Mutating a nanobody against a Catenovulum histidine kinase

The target is a histidine kinase from Catenovulum, possibly a single domain of it: MVIDKADALERLAGNEQLFVMLVNKFTDQYKNSTQEVANLVSSGQLKDAAVLVHSIKGAAGNLSMIELYNHAKALEAELRAENTAVDSMLTDFSQALQAVIDETSSW

The starting nanobody, numbered sequentially along the chain rather than by an antibody scheme: QVQLVESGGGLVQAGGTLKLSCAASGSTSGILLYAWYRQAPGKQRELVASILSGEVRGYADSVKGRFTISKDNAENTLYLRMNSLKPEDTAVYYCKAAEIIGFDITDYWGQGTQVTVSS

Here is the predicted structure of the unmutated complex.
Amino acid sequence: MVIDKADALERLAGNEQLFVMLVNKFTDQYKNSTQEVANLVSSGQLKDAAVLVHSIKGAAGNLSMIELYNHAKALEAELRAENTAVDSMLTDFSQALQAVIDETSSW
Amino acid sequence: QVQLVESGGGLVQAGGTLKLSCAASGSTSGILLYAWYRQAPGKQRELVASILSGEVRGYADSVKGRFTISKDNAENTLYLRMNSLKPEDTAVYYCKAAEIIGFDITDYWGQGTQVTVSS
């Protein structure tokens, strides 16, 4: 499930316009984050990569972006463990983020 | 920290009126969302009505036309005026406030006030 809209709306007391505004703010802010994380990893800046992924994880959790949250959580854990062999997790994270962008593009 | 204290509940006969109050205190300037929820025995908590940024956003279908949500900004108090009360309105009523900063959502809940509507 890309976004559990019902769960998010319950948390926001049914305020769909607020939810849409927050989701649009999210996609505007993070649309290039796959490339930014990949660049940080390739340059050895694993702490900075983990901080960025952590931010995306927190926002995804609050906005009920279930798959993105789970992939961000897994990727963050490996980056904080200073593992550089994260290509498949980066791919999973990238696909999950793109799925959010694609699903919400007409919102 | 935000603290919410509900009052105004009680026992009332069907067809009656009650007005619930929720006094908000503490650092309330960042609160965007105020709402009333209710929970009947053995039921899940449900949204009753909400105000976002000072504007009423909606009512549950079961209370439309009977309940009115409002907020007095000078007294920092949220109200729920309940008219034409029915036995199915019997529940604990909870005040909720939400602070939204960036993508962080922090909820504050009151302790609840009992409303009992007798037939």

All structures and binding outcomes here are computed predictions, and none has been measured.

1. What does Ser50→Gln/Phe103→Leu, in CDR2 and CDR3, do to the starting nanobody? In silico it performs about level with the template, meaning the best design so far, which stays unchanged. Binder Ser50 only grazes target Ala13 and Asn15, whereas the longer Gln hydrogen-bonds to Asn15 and Gln17. Phe103 lies against target Lys25, Phe26, Tyr30, Ala59 and Leu63, with a backbone hydrogen bond to Asn62, while Leu meets only Leu22, Lys25 and Phe26. The pose shifts, and binder Leu33 and Tyr37 lose contacts as others form, so gains and losses may cancel.

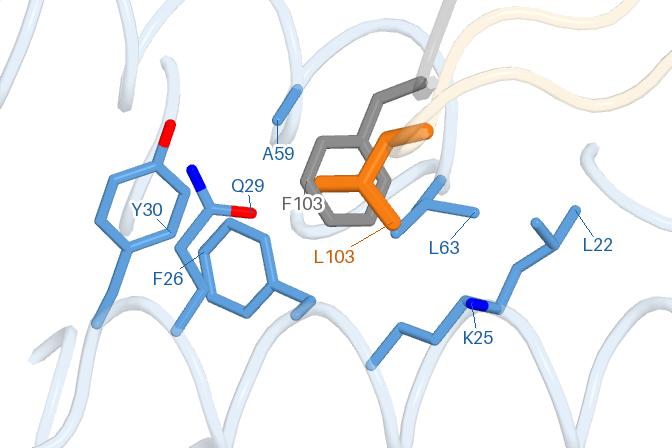
Phe103→Leu near target Leu22, Lys25, Phe26 and Tyr30, with the old side chain gray, the new one orange and target residues blue. Throughout, dashed lines are the polar contacts of just the one model drawn; a bond that most other predictions lack is treated as absent in the text.

2. How does Gly102→Asp in CDR3 fare? The complex is predicted to be about as stable as before, and the template stays. The glycine sits at the edge of contact with target Leu22 and Lys25, and Asp forms a salt bridge with that lysine. The charges match, but a pairing near the surface may earn little more than both groups already get from water.

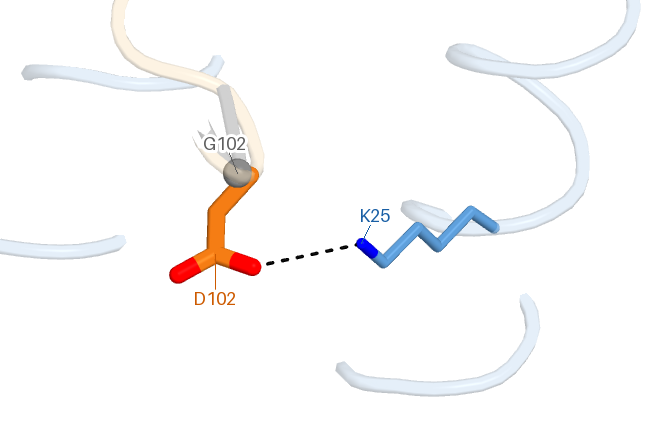
Gly102→Asp beside target Lys25.

3. What comes of Ser50→His in CDR2? This design matches the template in silico and is set aside. His rests against target Asn15 and hydrogen-bonds to it, where Ser hardly reaches, and binder Ile100 and Ile105 gain packing. However, binder Leu33 loses target Ala13, and Tyr37 loses its hydrogen bond to the backbone of Glu10. The larger residue seems to trade some contacts for others.

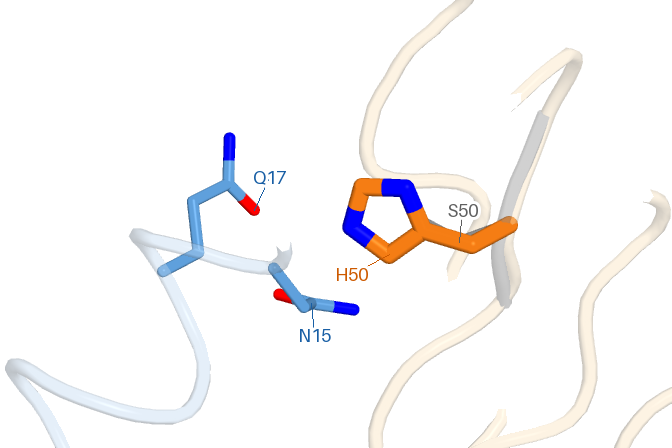
Ser50→His near target Asn15 and Gln17, with the old binder laid onto the new pose.

4. What is the effect of Ile105→Asn in CDR3? It is predicted to destabilize the complex and is dropped. Ile105 packs against target Arg11 and Asn62, but the mutant cannot be placed on the target with confidence. Although both partners are polar residues, the isoleucine probably covers their carbon portions, a job that suits an amide poorly.

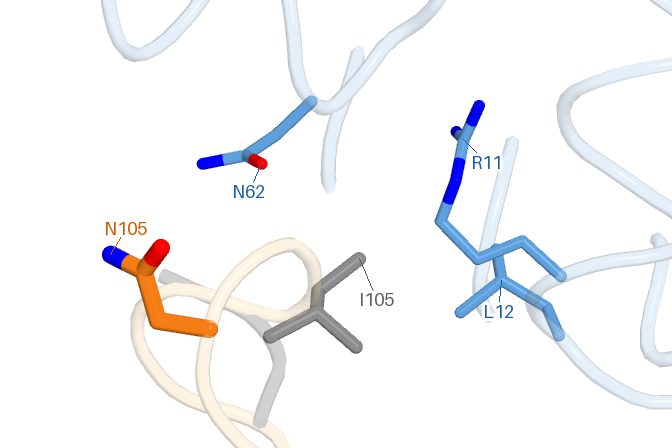
Ile105→Asn near target Arg11, Leu12 and Asn62, with the variant laid onto the earlier design's pose.

5. How does the CDR3 pair Gly102→Pro/Asp104→Gly compare? It underperforms the template in silico. The original residues only brush the target, Gly102 at Leu22 and Lys25 and Asp104 at Asn62, yet the mutant has no reliable pose. Proline restricts a backbone and glycine loosens it, so either could disturb how the loop presents Phe103 between them. Their effects cannot be separated here.

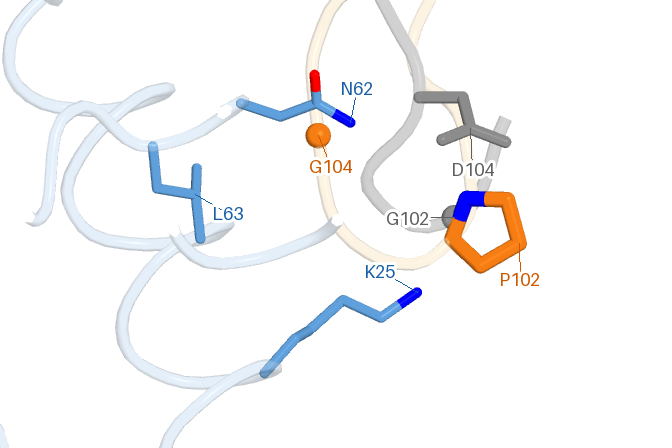
Gly102→Pro/Asp104→Gly near target Lys25, Asn62 and Leu63.

6. What happens with Ser50→Thr/Arg57→Phe in CDR2? Predicted stability is essentially unchanged, so the template holds. Thr50, like Ser, makes only marginal contact with target Ala13. Arg57 leans on target Asn15, while the Phe ring finds no lasting partner. Binder Ile100 and Ile105 gain packing and Tyr37 loses its bond to target Glu10, with no evident net benefit.

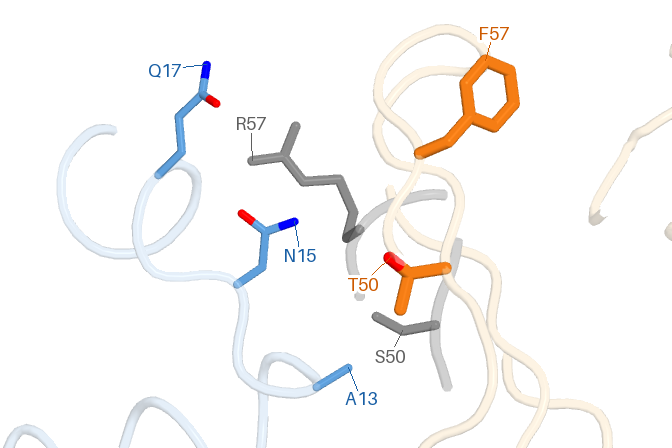
Ser50→Thr/Arg57→Phe near target Ala13, Asn15 and Gln17.

7. What if the CDR2 side chain is removed altogether, with Arg57→Gly? The design ties with the template in silico and does not replace it. The contact with target Asn15 disappears, as it does with Phe. Together the two designs suggest that this arginine contributes little to predicted binding.

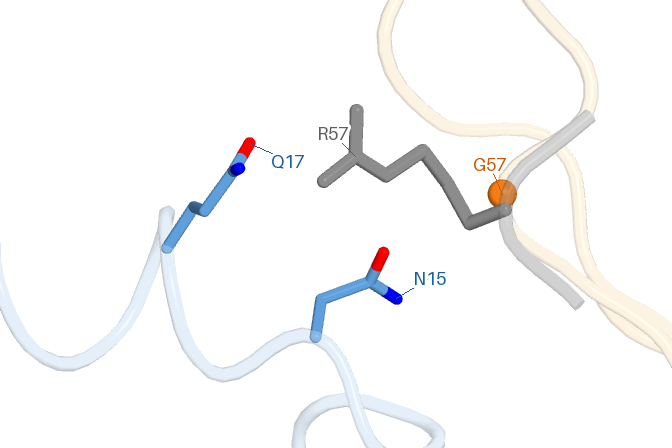
Arg57→Gly near target Asn15 and Gln17.

8. How does Leu33→Lys in CDR1 turn out? The mutation is predicted to destabilize the complex, and Leu is kept. Leu33 sits against target Leu12 and Ala13, both nonpolar, and with Lys the binding position becomes uncertain. A likely reason is that a long, charged side chain is costly to bury there, particularly with target Arg11 nearby.

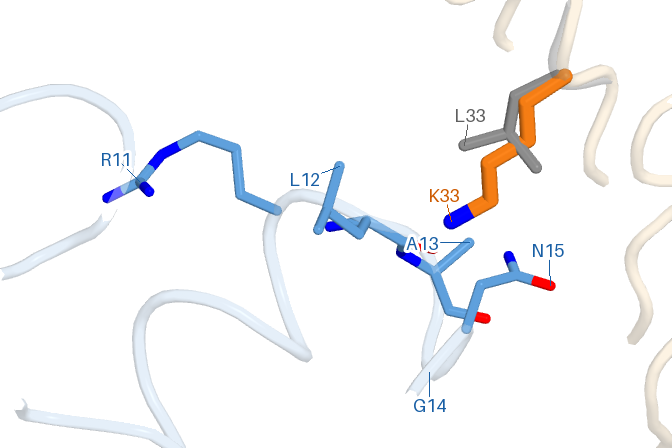
Leu33→Lys near target Arg11, Leu12 and Ala13, with the variant laid onto the earlier design's pose.

9. What does Phe103→Asp do in CDR3? It underperforms in silico, leaving the template in place. The phenyl ring occupies a largely hydrophobic site between target helices, lined by Phe26, Tyr30, Ala59, Leu63 and the stem of Lys25. No dependable pose emerges with Asp. Even with a lysine close by, a short carboxylate would presumably shed water here without replacing the ring's packing.

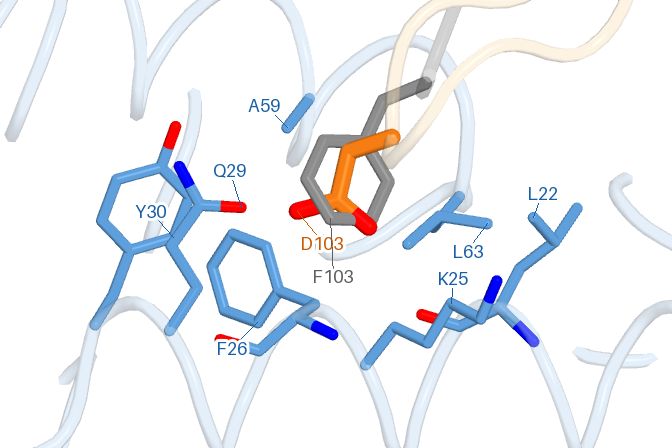
Phe103→Asp among target Lys25, Phe26, Tyr30, Ala59 and Leu63.

10. And Phe103→Gly, at the same position? This too is predicted to destabilize the complex and is discarded. The ring's contacts with target Phe26, Tyr30 and their neighbors are no longer possible, and the nanobody finds no convincing placement. Since Gly adds no charge, the result suggests that leaving the site unfilled is costly in itself, though extra loop flexibility may contribute.

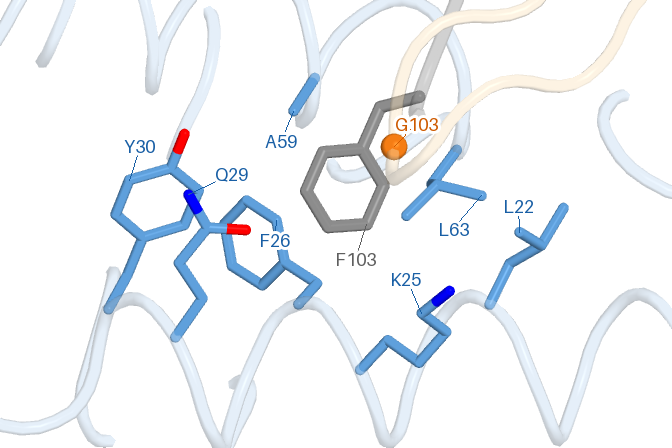
Phe103→Gly among target Lys25, Phe26, Tyr30, Ala59 and Leu63.

11. Where does Asp104→Val in CDR3 leave the design? It comes out even with the template in silico and is not adopted. Both Asp and Val merely skim target Asn62, while binder Ile100 gains packing on Leu18 and Ile105 on Leu12. The negative charge appears dispensable, as fits a side chain at the rim of the interface.

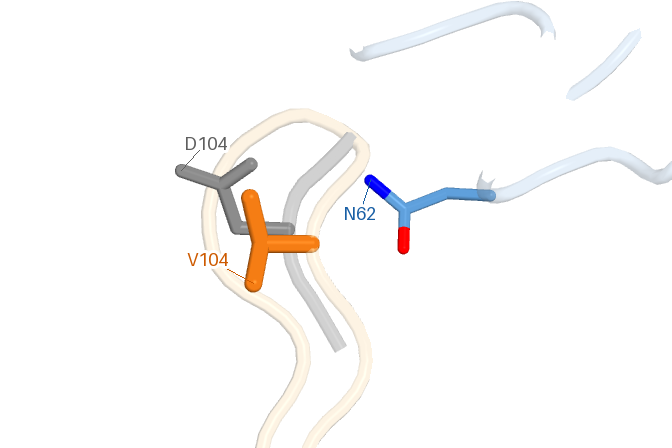
Asp104→Val beside target Asn62.

12. What follows from Leu52→His in CDR2? No real change in stability is predicted, and Leu remains. Leu52 packs against target Asn15 and Leu18, whereas His only grazes them. Binder Leu33 now reaches Asn15 and Ile100 reaches Leu18, so these neighbors may make up for what position 52 gives away.

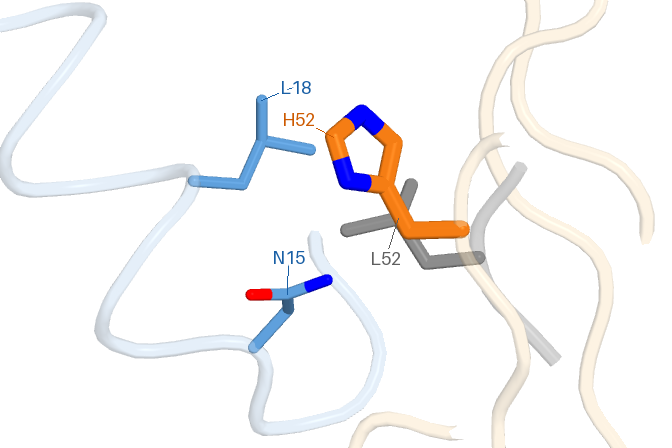
Leu52→His near target Asn15 and Leu18.

13. How does Ala35→Leu/Phe103→Asp, in CDR1 and CDR3, perform? The pair underperforms the template in silico. Ala35 has only a slight contact with target Ala13, Phe103 fills the hydrophobic site, and the double mutant has no trustworthy pose. Phe103→Asp alone has the same effect in design 9, so all that can be said of Leu35 is that it does not rescue it.

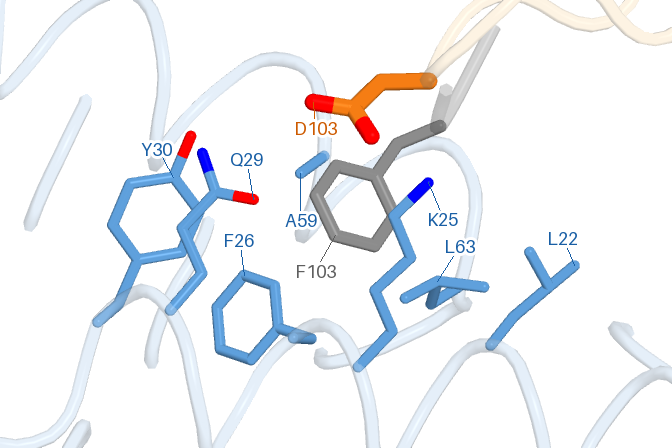
Phe103→Asp among target Lys25, Phe26, Tyr30 and Leu63, with the variant laid onto the earlier design's pose.

14. What is the result of Gly58→Val in CDR2? It is predicted to stabilize the complex greatly and becomes the new template. Gly58 makes no lasting contact, but Val packs against Gly14 in a target loop. Binder Ser50 now packs against target Ala13 and hydrogen-bonds to its backbone, and Ile100 packs against Leu18. Because the target glycine has no side chain, a compact nonpolar group can lie close to its backbone. The β-branched valine may also steady the binder's own strand.

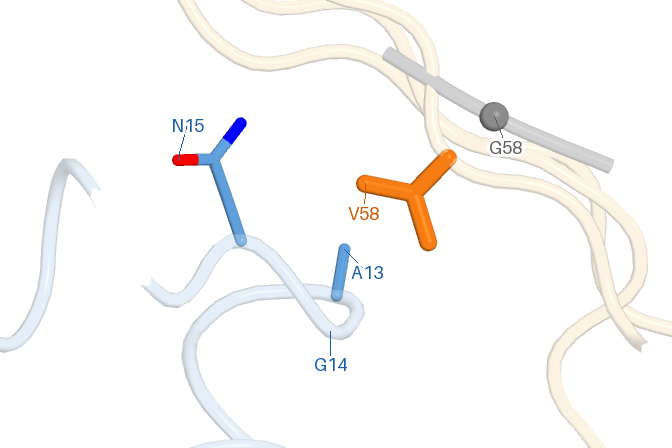
Gly58→Val near target Ala13, Gly14 and Asn15.

15. With Val58 in place, what does Gly54→Gln/Val56→Ser do in CDR2? It outperforms the template in silico, and both mutations are carried forward. Position 54 has no steady contact as either Gly or Gln. Val56 hardly meets target Asn15 and Gln17, whereas Ser hydrogen-bonds to Asn15. A small hydroxyl plausibly suits these amides better, but neither mutation is tested alone, and Gln54 could act through loop shape.

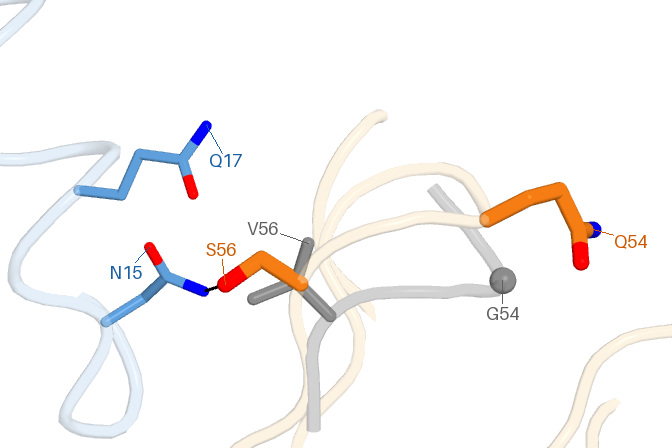
Gly54→Gln/Val56→Ser near target Asn15 and Gln17.

16. How does this template respond to Ile100→Arg/Gly102→Ser in CDR3? The pair is predicted to destabilize the complex severely and is rejected. Ile100 packs against target Leu18 and Leu22, Gly102 lightly touches Leu22 and Lys25, and the mutant cannot be confidently positioned. Placing a charged arginine against leucines is the likelier cause, since position 102 accepts Asp in design 2, but a role for Ser cannot be excluded.

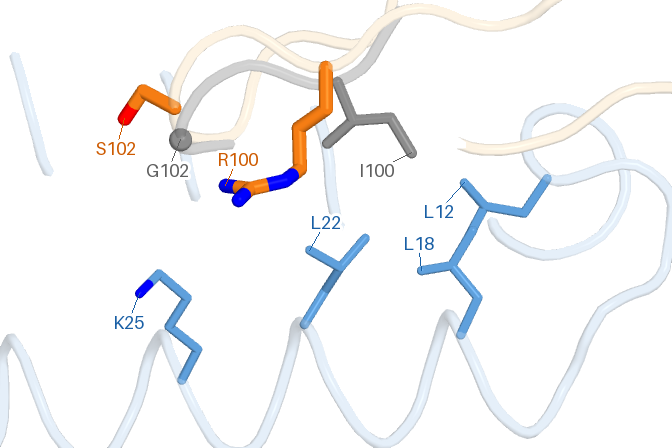
Ile100→Arg/Gly102→Ser near target Leu12, Leu18, Leu22 and Lys25.

17. What about Leu33→Ser in CDR1? It runs level with the template in silico, so Leu stays. Packing against target Leu12, Ala13 and Leu18 gives way to a hydrogen bond with Asn15. Binder Leu32 picks up Leu18, Ser50 bonds to Asn15 and the Gly102 backbone to Lys25, while Leu52 and Ser56 lose contacts with Asn15. The trouble with Lys in design 8 may therefore be its charge or length more than the loss of leucine, although the templates differ.

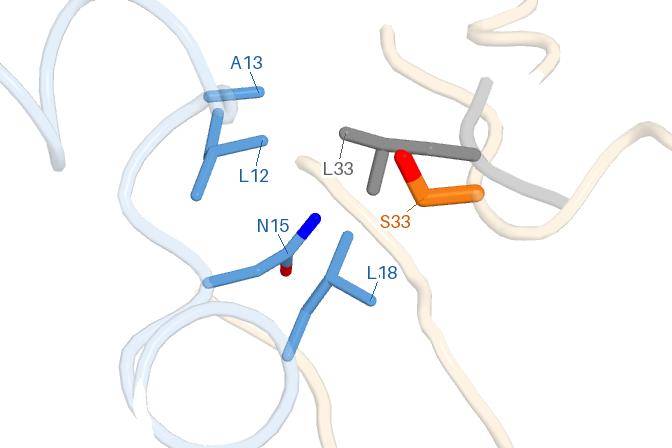
Leu33→Ser near target Leu12, Ala13, Asn15 and Leu18.

18. What does Leu52→Ile/Phe103→Leu, in CDR2 and CDR3, bring? It underperforms the template by a wide margin in silico and is dropped. Ile52 keeps the contacts with target Asn15 and Leu18. Leu103 loses target Leu63 and gains Leu22 but retains the ring's other partners, and binder Tyr37, Lys96 and Ile105 even gain contacts. These changes do not explain so large a fall. Phe103→Leu also appears in the neutral design 1, so neither mutation can be singled out.

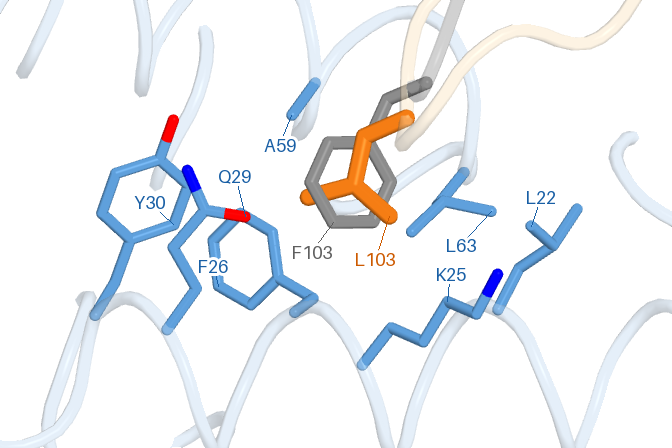
Phe103→Leu among target Leu22, Lys25, Phe26, Tyr30, Ala59 and Leu63.

19. How does Leu52→Asn in CDR2 compare? It is predicted to stabilize the complex and takes over as the template. Leu packs against target Asn15 and Leu18, while Asn stays against Asn15 and hydrogen-bonds to both it and Gln17. Binder Leu32 takes up Leu18, Leu33 packs against Asn15, and Ser50 gains a hydrogen bond to Asn15 as Ser56 loses one. An amide can both donate and accept hydrogen bonds, which probably suits the target's amides better than leucine does. His forms no such bonds in design 12, so polarity alone seems insufficient.

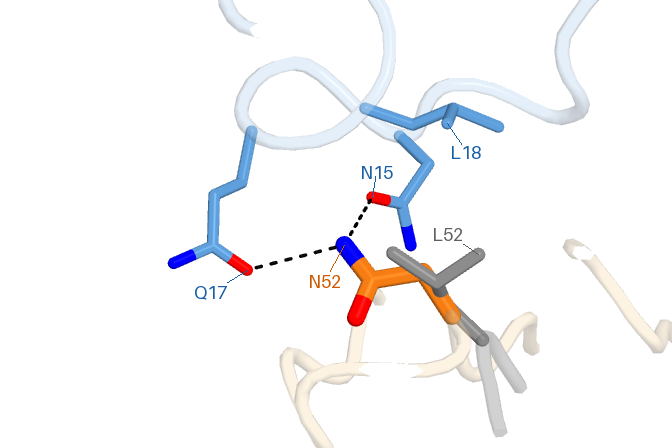
Leu52→Asn near target Asn15, Gln17 and Leu18.

The best design overall is design 19, which carries Leu52→Asn/Gly54→Gln/Val56→Ser/Gly58→Val and far outperforms the starting nanobody in silico, with a confidently predicted interface: QVQLVESGGGLVQAGGTLKLSCAASGSTSGILLYAWYRQAPGKQRELVASINSQESRVYADSVKGRFTISKDNAENTLYLRMNSLKPEDTAVYYCKAAEIIGFDITDYWGQGTQVTVSS

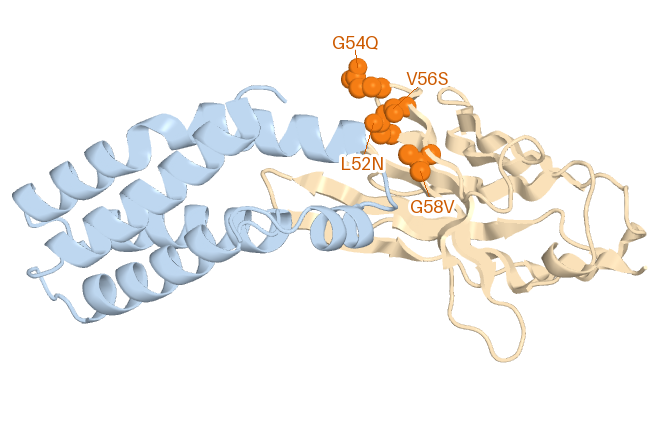
The whole final complex, with the target pale blue, the binder pale orange and the side chains that differ from the start as orange spheres.

What, then, does this target want from a binder? The predictions favor nonpolar packing on its helices. Binder Phe103 fills the site formed by target Lys25, Phe26, Tyr30, Ala59 and Leu63, with its backbone bonded to Asn62, and is the safest choice there. Binder Ile100 covers target Leu18 and Leu22, helped at Leu18 by Leu32 and Leu33, while the Gly102 backbone bonds to Lys25.

Around the target loop from Ala13 to Asn15 and the adjoining Gln17, the predictions favor compact side chains matched to each partner. Binder Val58 against target Gly14 gives the largest predicted gain, and Leu33 and framework Leu47 cover Ala13. Small polar residues supply the hydrogen bonds: Asn52 to target Asn15 and Gln17, Ser50 to Asn15 and the Ala13 backbone, and Ser56 through its own backbone to Asn15.

The predictions disfavor Asp or Gly at binder position 103, Lys at 33 and Asn at 105. They also count against the pairs Arg100/Ser102, Pro102/Gly104 and Ile52/Leu103, without settling which member is responsible. Changes at the rim, such as Gly57, Asp102 or Val104, make little predicted difference, even when they add a salt bridge.